Scientist: A lysine stands out at this site, on a loop just past two glycines and an asparagine. The target is a GP-PDE domain-containing protein, possibly one domain of it.

Target sequence: MENELLPNGTIVLLDGGNKKLMIYGRRQLLVDDEQSSDEEETTMYDYLGVPYPEGYINPEYTYVFNHSDIVEVIFKGFLNEEEKEFQSILKQA

Starting minibinder: SEREEFERRLERMRRRSLRNFPLAGAGRRLRARPAVDENGNVYPKFEVIPNEEEERLSYEEQYERWKRDIDEFYERLRRIYDYYNGQ

Here is the predicted structure of the unmutated complex.
């Protein structure tokens, strides 16, 4: 499961979407609180992406999603020994 | 001219971006908010935009926000070009 994280630079389409996204972060822990409370809830997301080909536009066009949300991998990012080593660290975190 | 070529290419790219309005689907958008730690230091805190807030926007409102932000994005590219070409 965790050995299946896609490399940064991967371009995907998400379920229900028509805009390509480029992955540039993995295993993001973010505040995701839908309720008015003084307690913050955090959620782990597999990926952080930006619109493709535009890249970073502003914070409002930065997306988090999980591997299960991906319906197509258009281009898989660069995978070498450094990436494999980094992914092993992400599994321990 | 080089300037006229740049402007034509930039406009072509801008129109393409506008046609590719980001219906990201299952993806959740973020925003940055200033936050203060226990020592009084200000830092950017990223959080997922609540579903209730996103569900209030019509398709047209989402498109108009996209257009505004895309136009600003391409204006920034033009300013970079002008800086390096002596404007």
């Amino acid at each position: 499961m965790e050995n299946e994280l896609l490399p940064n630079g991967t371009i995907v389409l998400l379920d229900g979407g028509n805009k390509k996204l480029m992955i540039y972060g993995r295993r993001q822990l973010l505040v995701d609180d839908e309720q008015s409370s003084d307690e913050e809830e955090t959620t782990m997301y597999d990926y952080l992406g930006v619109p493709y080909p535009e890249g970073y536009i502003n914070p409002e066009y930065t997306y988090v999603f999980n591997h299960s949300d991906i319906v197509e991998v258009i281009f898989k990012g660069f995978l070498n020994e450094e990436e494999k080593e980094f992914q092993s660290i992400l599994k321990q975190a | 001219s080089e300037r006229e070529e740049f402007e034509r290419r930039l406009e072509r790219m801008r129109r393409r971006s506008l046609r590719n309005f980001p219906l990201a689907g299952a993806g959740r958008r973020l925003r940055a908010r200033p936050a203060v730690d226990e020592n009084g230091n200000v830092y950017p805190k990223f959080e997922v935009i609540p579903n209730e807030e996103e569900e209030r926007l019509s398709y047209e409102e989402q498109y108009e926000r996209w257009k505004r932000d895309i136009d600003e994005f391409y204006e920034r590219l033009r300013r970079i070009y002008d800086y390096y070409n002596g404007q």

How do they meet?

Colleague: All structures and outcomes here are computed predictions, not experimental measurements. A binder loop runs beside that lysine, target K19. The binder's strands pair with target V31, T62 and V64, and its third helix lies across target E54, I57 and Y61.

Scientist: What does the first step, N20E+N51R in the binder's loop and second helix, do?

Colleague: It ranks better and becomes the best design so far. E20 replaces a backbone hydrogen bond to target K19 with salt bridges to target K19 and K20, while position 51 loses its hydrogen bond to target E34. Charge pairing may explain the gain, but neither substitution is isolated.

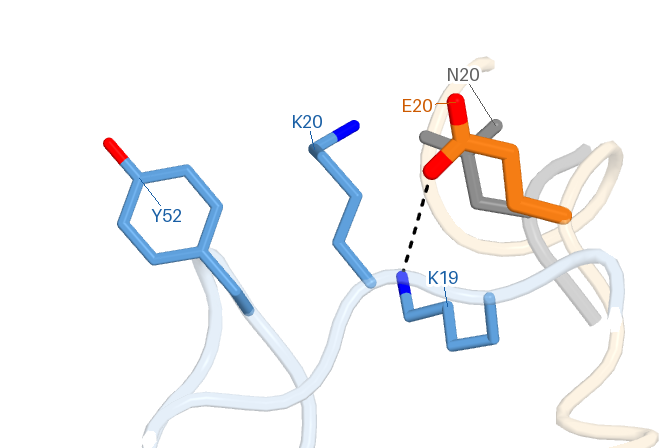
N20E near target K19, K20 and Y52, with the old side chain gray, the new one orange and target residues blue. In every panel, a dashed line is a polar contact in that particular model; the discussion ignores those that don't recur across predictions.

Scientist: And D69L, in the binder's third helix?

Colleague: It is predicted to be neutral, so aspartate stays. Leucine still rests against target Y61 and removes a negative charge near target E60, but gives up hydrogen bonds to target N58 and Y61. Those effects may cancel.

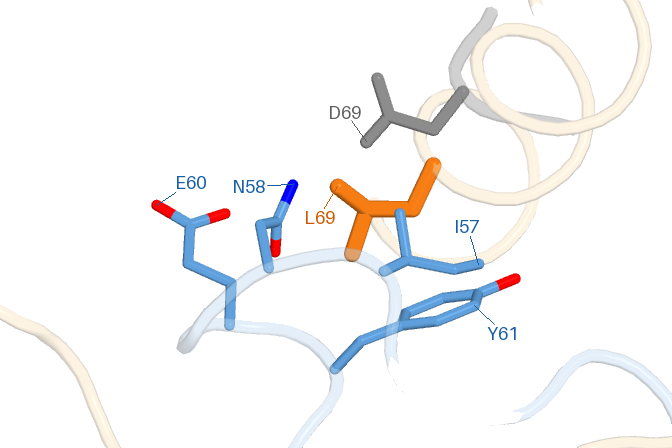
D69L with target I57, N58, E60 and Y61.

Scientist: What about shortening the loop's glutamate with E20D?

Colleague: The ranking hardly moves, and E20 stays. Aspartate loses the salt bridges and only grazes target K19, which suggests those bridges are not essential.

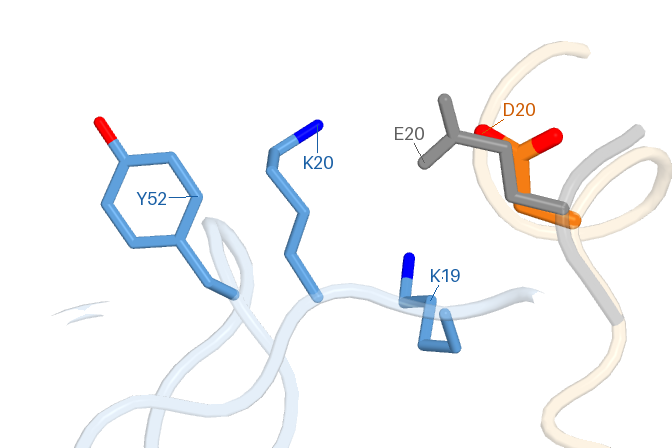
E20D beside target K19, K20 and Y52.

Scientist: Does R65Q, in the third helix, matter?

Colleague: Predicted binding is about the same, so it is not adopted. Either side chain merely brushes target Y61, leaving little to gain or lose.

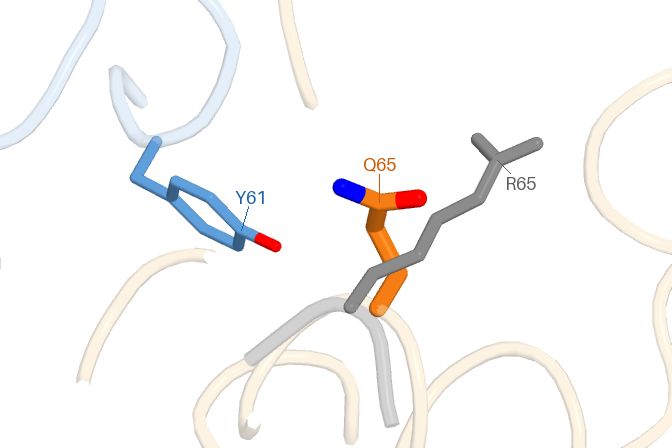
R65Q near target Y61.

Scientist: How does L23P fare in the loop?

Colleague: Predicted binding is far stronger, making this the best design so far. Proline keeps the backbone hydrogen bond with target N18, adds one with K19 and nestles against that lysine. Binder P22 also gains a backbone bond with target N18. Proline restricts backbone rotation, so it may hold the loop in a shape suited to this pairing.

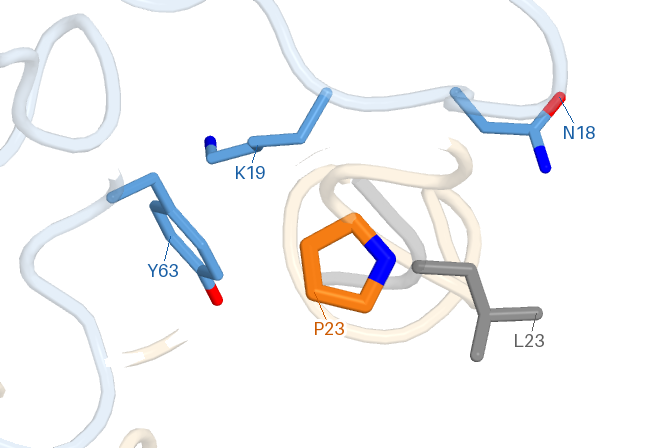
L23P with target N18, K19 and Y63.

Scientist: What comes of E20Q+F73Y, in the loop and third helix?

Colleague: The pair ranks worse and is dropped. Glutamine trades the salt bridge with target K19 for a hydrogen bond. Tyrosine keeps contact with target E54 and I57 and adds a hydrogen bond to the E54 backbone. This step alone cannot separate their effects.

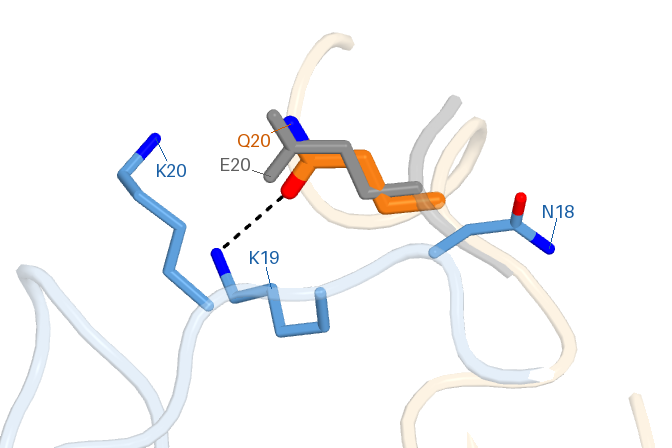
E20Q beside target N18, K19 and K20.

Scientist: And R51A+W66V, in the second and third helices?

Colleague: That design is far less likely to bind, by the model. Alanine removes a salt bridge to target E34 that R51 makes in the best design so far. Valine loses tryptophan's contact with target K19 and scarcely reaches Y61. Either loss could contribute.

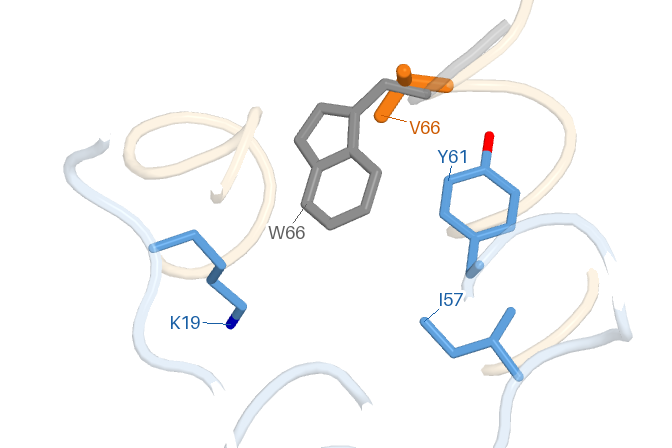
W66V with target K19, I57 and Y61.

Scientist: What about V48E+D69S, in the binder's second strand and third helix?

Colleague: It ranks far worse. V48 fits against target L30, D32 and Y45 and pairs backbones with V31, whereas glutamate offers only a hydrogen bond to Y45. Serine preserves the contacts with target N58 and Y61. Putting charge on a largely hydrophobic patch is the likelier cause, though it is not isolated.

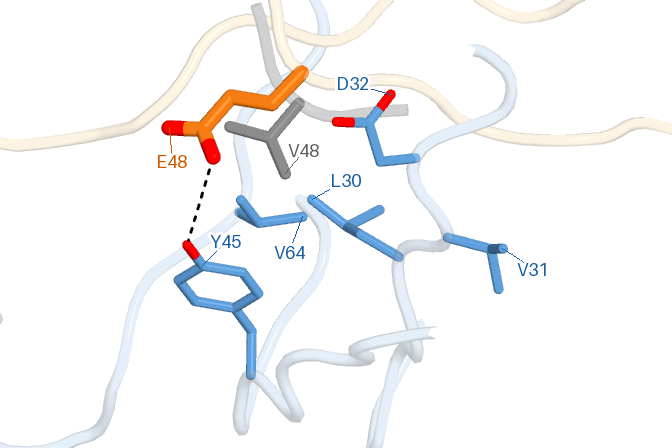
V48E among target L30, V31, D32, Y45 and V64.

Scientist: How does Y74R do in the third helix?

Colleague: It is predicted to diminish binding. Tyrosine lies against target E54 and hydrogen-bonds to it, while arginine finds no lasting partner. An opposite charge nearby does not guarantee a salt bridge.

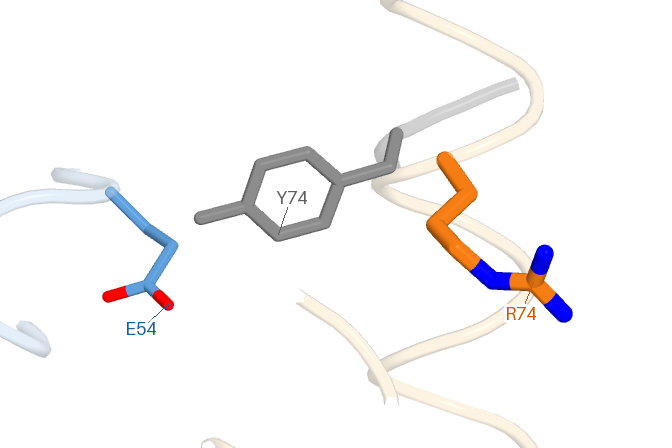
Y74R near target E54.

Scientist: Back in the loop, what does P23K do?

Colleague: Predicted binding is far weaker, so proline stays. Like the original leucine, lysine bonds to the backbone of target N18 but lacks proline's contacts with K19. That fits the idea that proline shapes the loop.

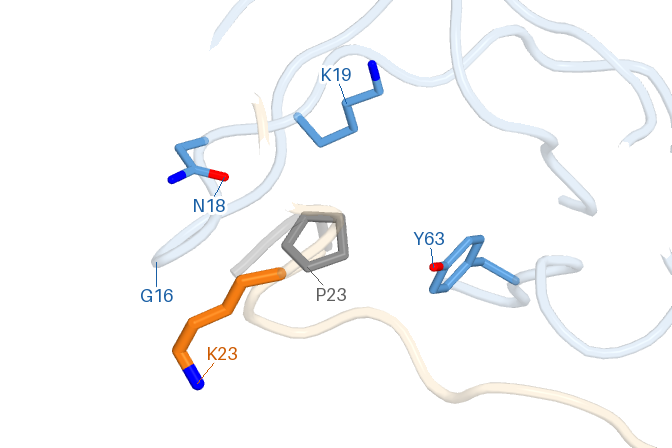
P23K with target G16, N18, K19 and Y63.

Scientist: And A26K, farther along that loop?

Colleague: It ranks about the same and is not kept. Both residues pair with the backbone of target D15 and touch target D15 and D69. There seems to be room for lysine, but it forms no salt bridge with either acid.

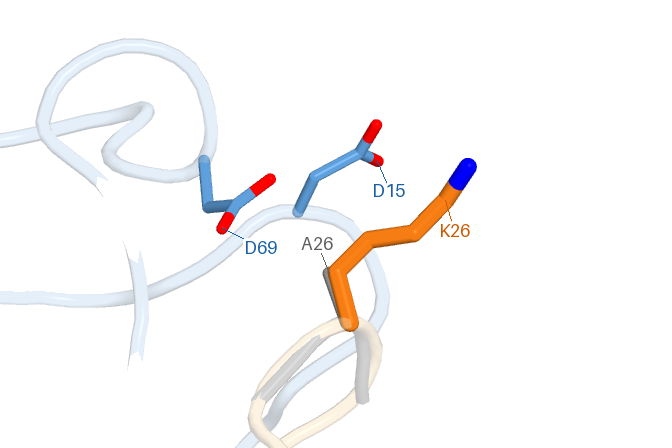
A26K beside target D15 and D69.

Scientist: What happens with the loop substitutions E20V+A24L?

Colleague: Together they are predicted to be strongly deleterious. Valine stays against target N18 and K19 but cannot form the salt bridge. Leucine loses alanine's contact with target Y63 and only skims G16. Neighboring backbone bonds to target N18 also disappear, so either change may distort the loop.

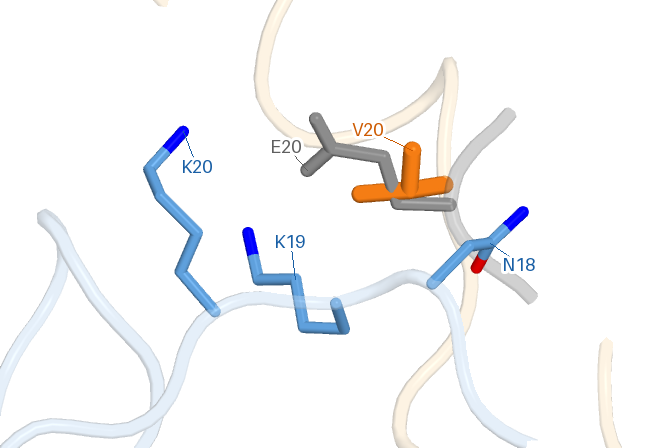
E20V with target N18, K19 and K20.

Scientist: What about A24G by itself?

Colleague: It is predicted to be neutral, and alanine stays. Glycine only lightly touches target L14, G17 and Y63, and some loop bonds to target N18 go. The contacts do not explain why this costs so little.

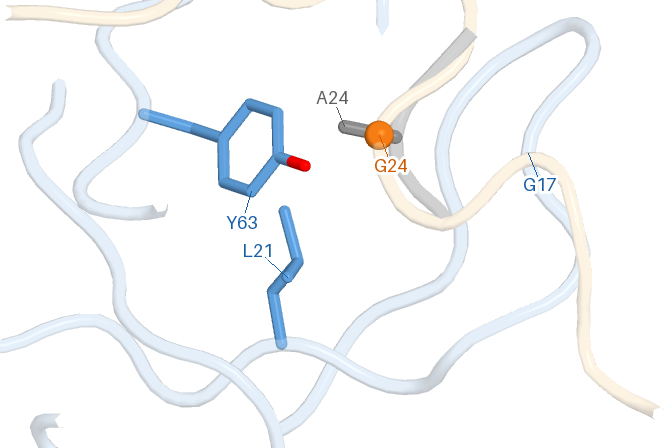
A24G near target G17, L21 and Y63.

Scientist: And F73Y alone, in the third helix?

Colleague: It ranks level with the best design so far, so F73 stays. Either ring covers target E54 and I57, and the added hydrogen bond to the E54 backbone brings no evident gain. This points to E20Q, alone or in combination, as the earlier pair's liability.

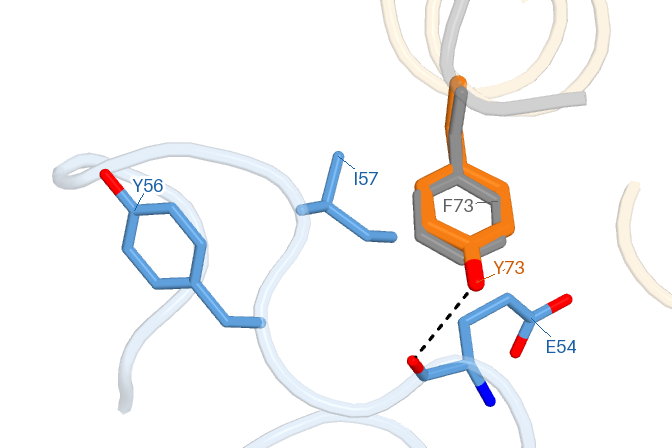
F73Y with target E54, Y56 and I57.

Scientist: How does P22S+W66V, in the loop and third helix, compare?

Colleague: It ranks worse. Serine loses proline's backbone bonds to target N18, and binder P23 loses its pairing with target N18 and K19. Valine again hardly reaches target Y61. A looser loop and a missing aromatic ring are both plausible causes.

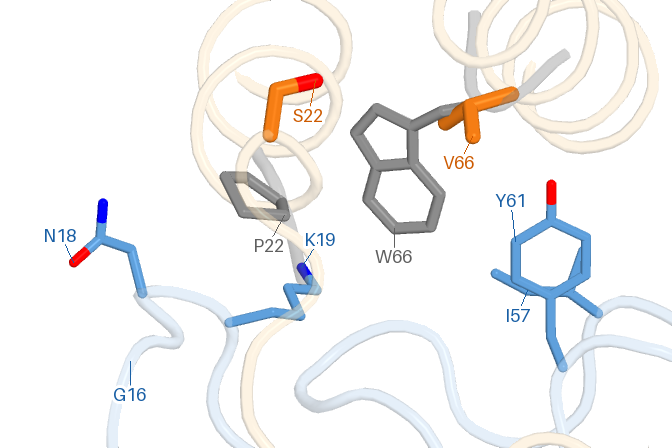
P22S+W66V with target G16, N18, K19, I57 and Y61.

Scientist: What does D69A do in the binder's third helix?

Colleague: It is predicted to boost binding and is carried forward. Alanine gives up the hydrogen bond to target N58 but keeps touching Y61 and removes the like charge near E60. Leucine also removed that charge, without benefit, so relief from repulsion may pay only with a small side chain. That comparison is uncertain because the leucine step preceded L23P.

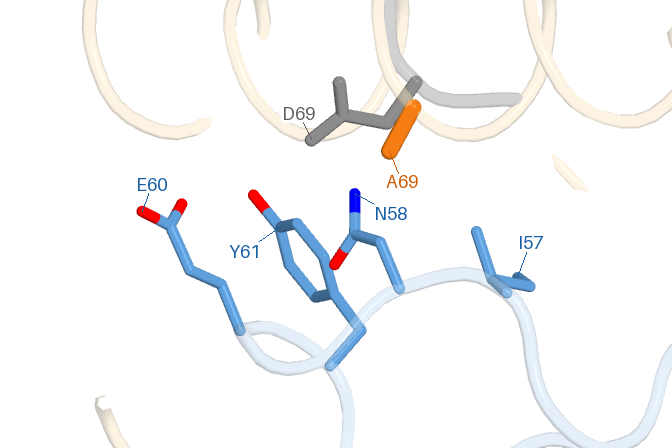
D69A beside target I57, N58, E60 and Y61.

Scientist: And W66Y, in the same helix?

Colleague: Predicted binding is essentially unchanged, so tryptophan stays. Tyrosine loses contact with target K19 but retains the packing and backbone hydrogen bond with target Y61. An aromatic ring that reaches Y61 may be enough.

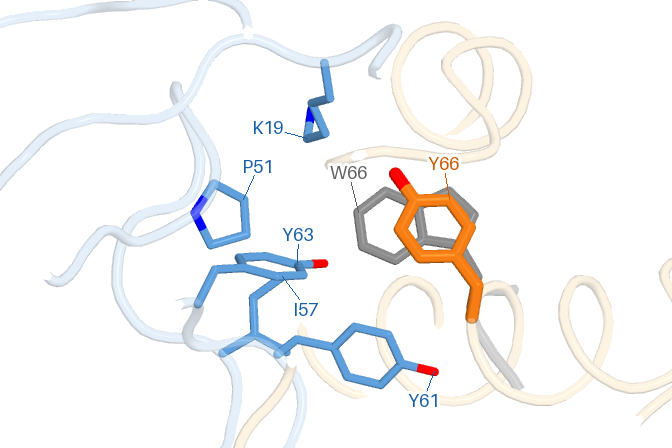
W66Y with target K19, P51, I57, Y61 and Y63.

Scientist: What about G25M, in the loop?

Colleague: It ranks worse and is dropped. Glycine sits lightly against target D15, G16 and G17, while methionine makes no stable contact, and binder P22 and P23 lose backbone bonds to target N18. The loop may need glycine's small size or unusual backbone angles.

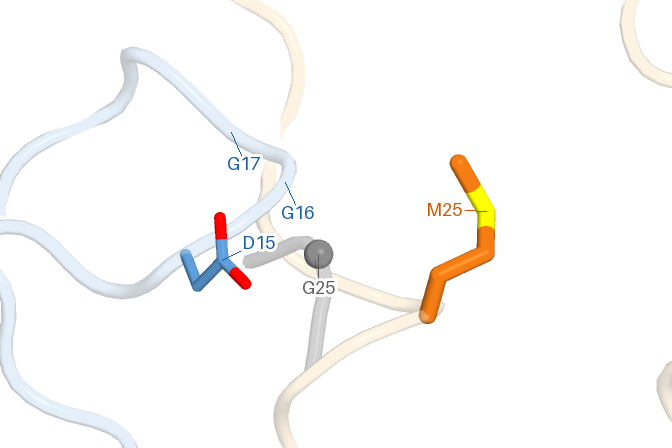
G25M near target D15, G16 and G17.

Scientist: Which design is best overall?

Colleague: The one carrying N20E+L23P+N51R+D69A. It ranks far better than the start, and its interface is predicted with confidence.

Its sequence: SEREEFERRLERMRRRSLREFPPAGAGRRLRARPAVDENGNVYPKFEVIPREEEERLSYEEQYERWKRAIDEFYERLRRIYDYYNGQ

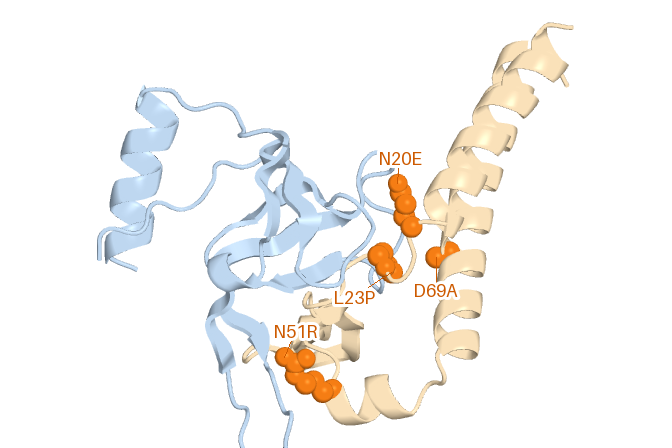
The whole final complex, with the target pale blue, the binder pale orange and side chains that differ from the start as orange spheres.

Scientist: So what does this target want from a binder?

Colleague: The predictions favor a loop whose backbone pairs with target N18 and K19. In the binder, that means proline at 23, probably proline at 22, glycine at 25 and a small residue at 24. Either acid serves at 20, while the uncharged replacements appear only in pairs that rank worse.

Along the strands, they favor keeping hydrophobic binder L30 and V48 against the patch around target L30, with binder R28, K45 and R51 facing the nearby acids. In the third helix, they favor aromatic rings at 66 and 73, tyrosine at 74 against target E54, and alanine at 69 near target E60 and Y61.

They argue against bulk at binder position 25 and arginine at 74. Less certainly, since the evidence comes from paired substitutions, they also disfavor leucine at 24, a negative charge at 48 and valine at 66.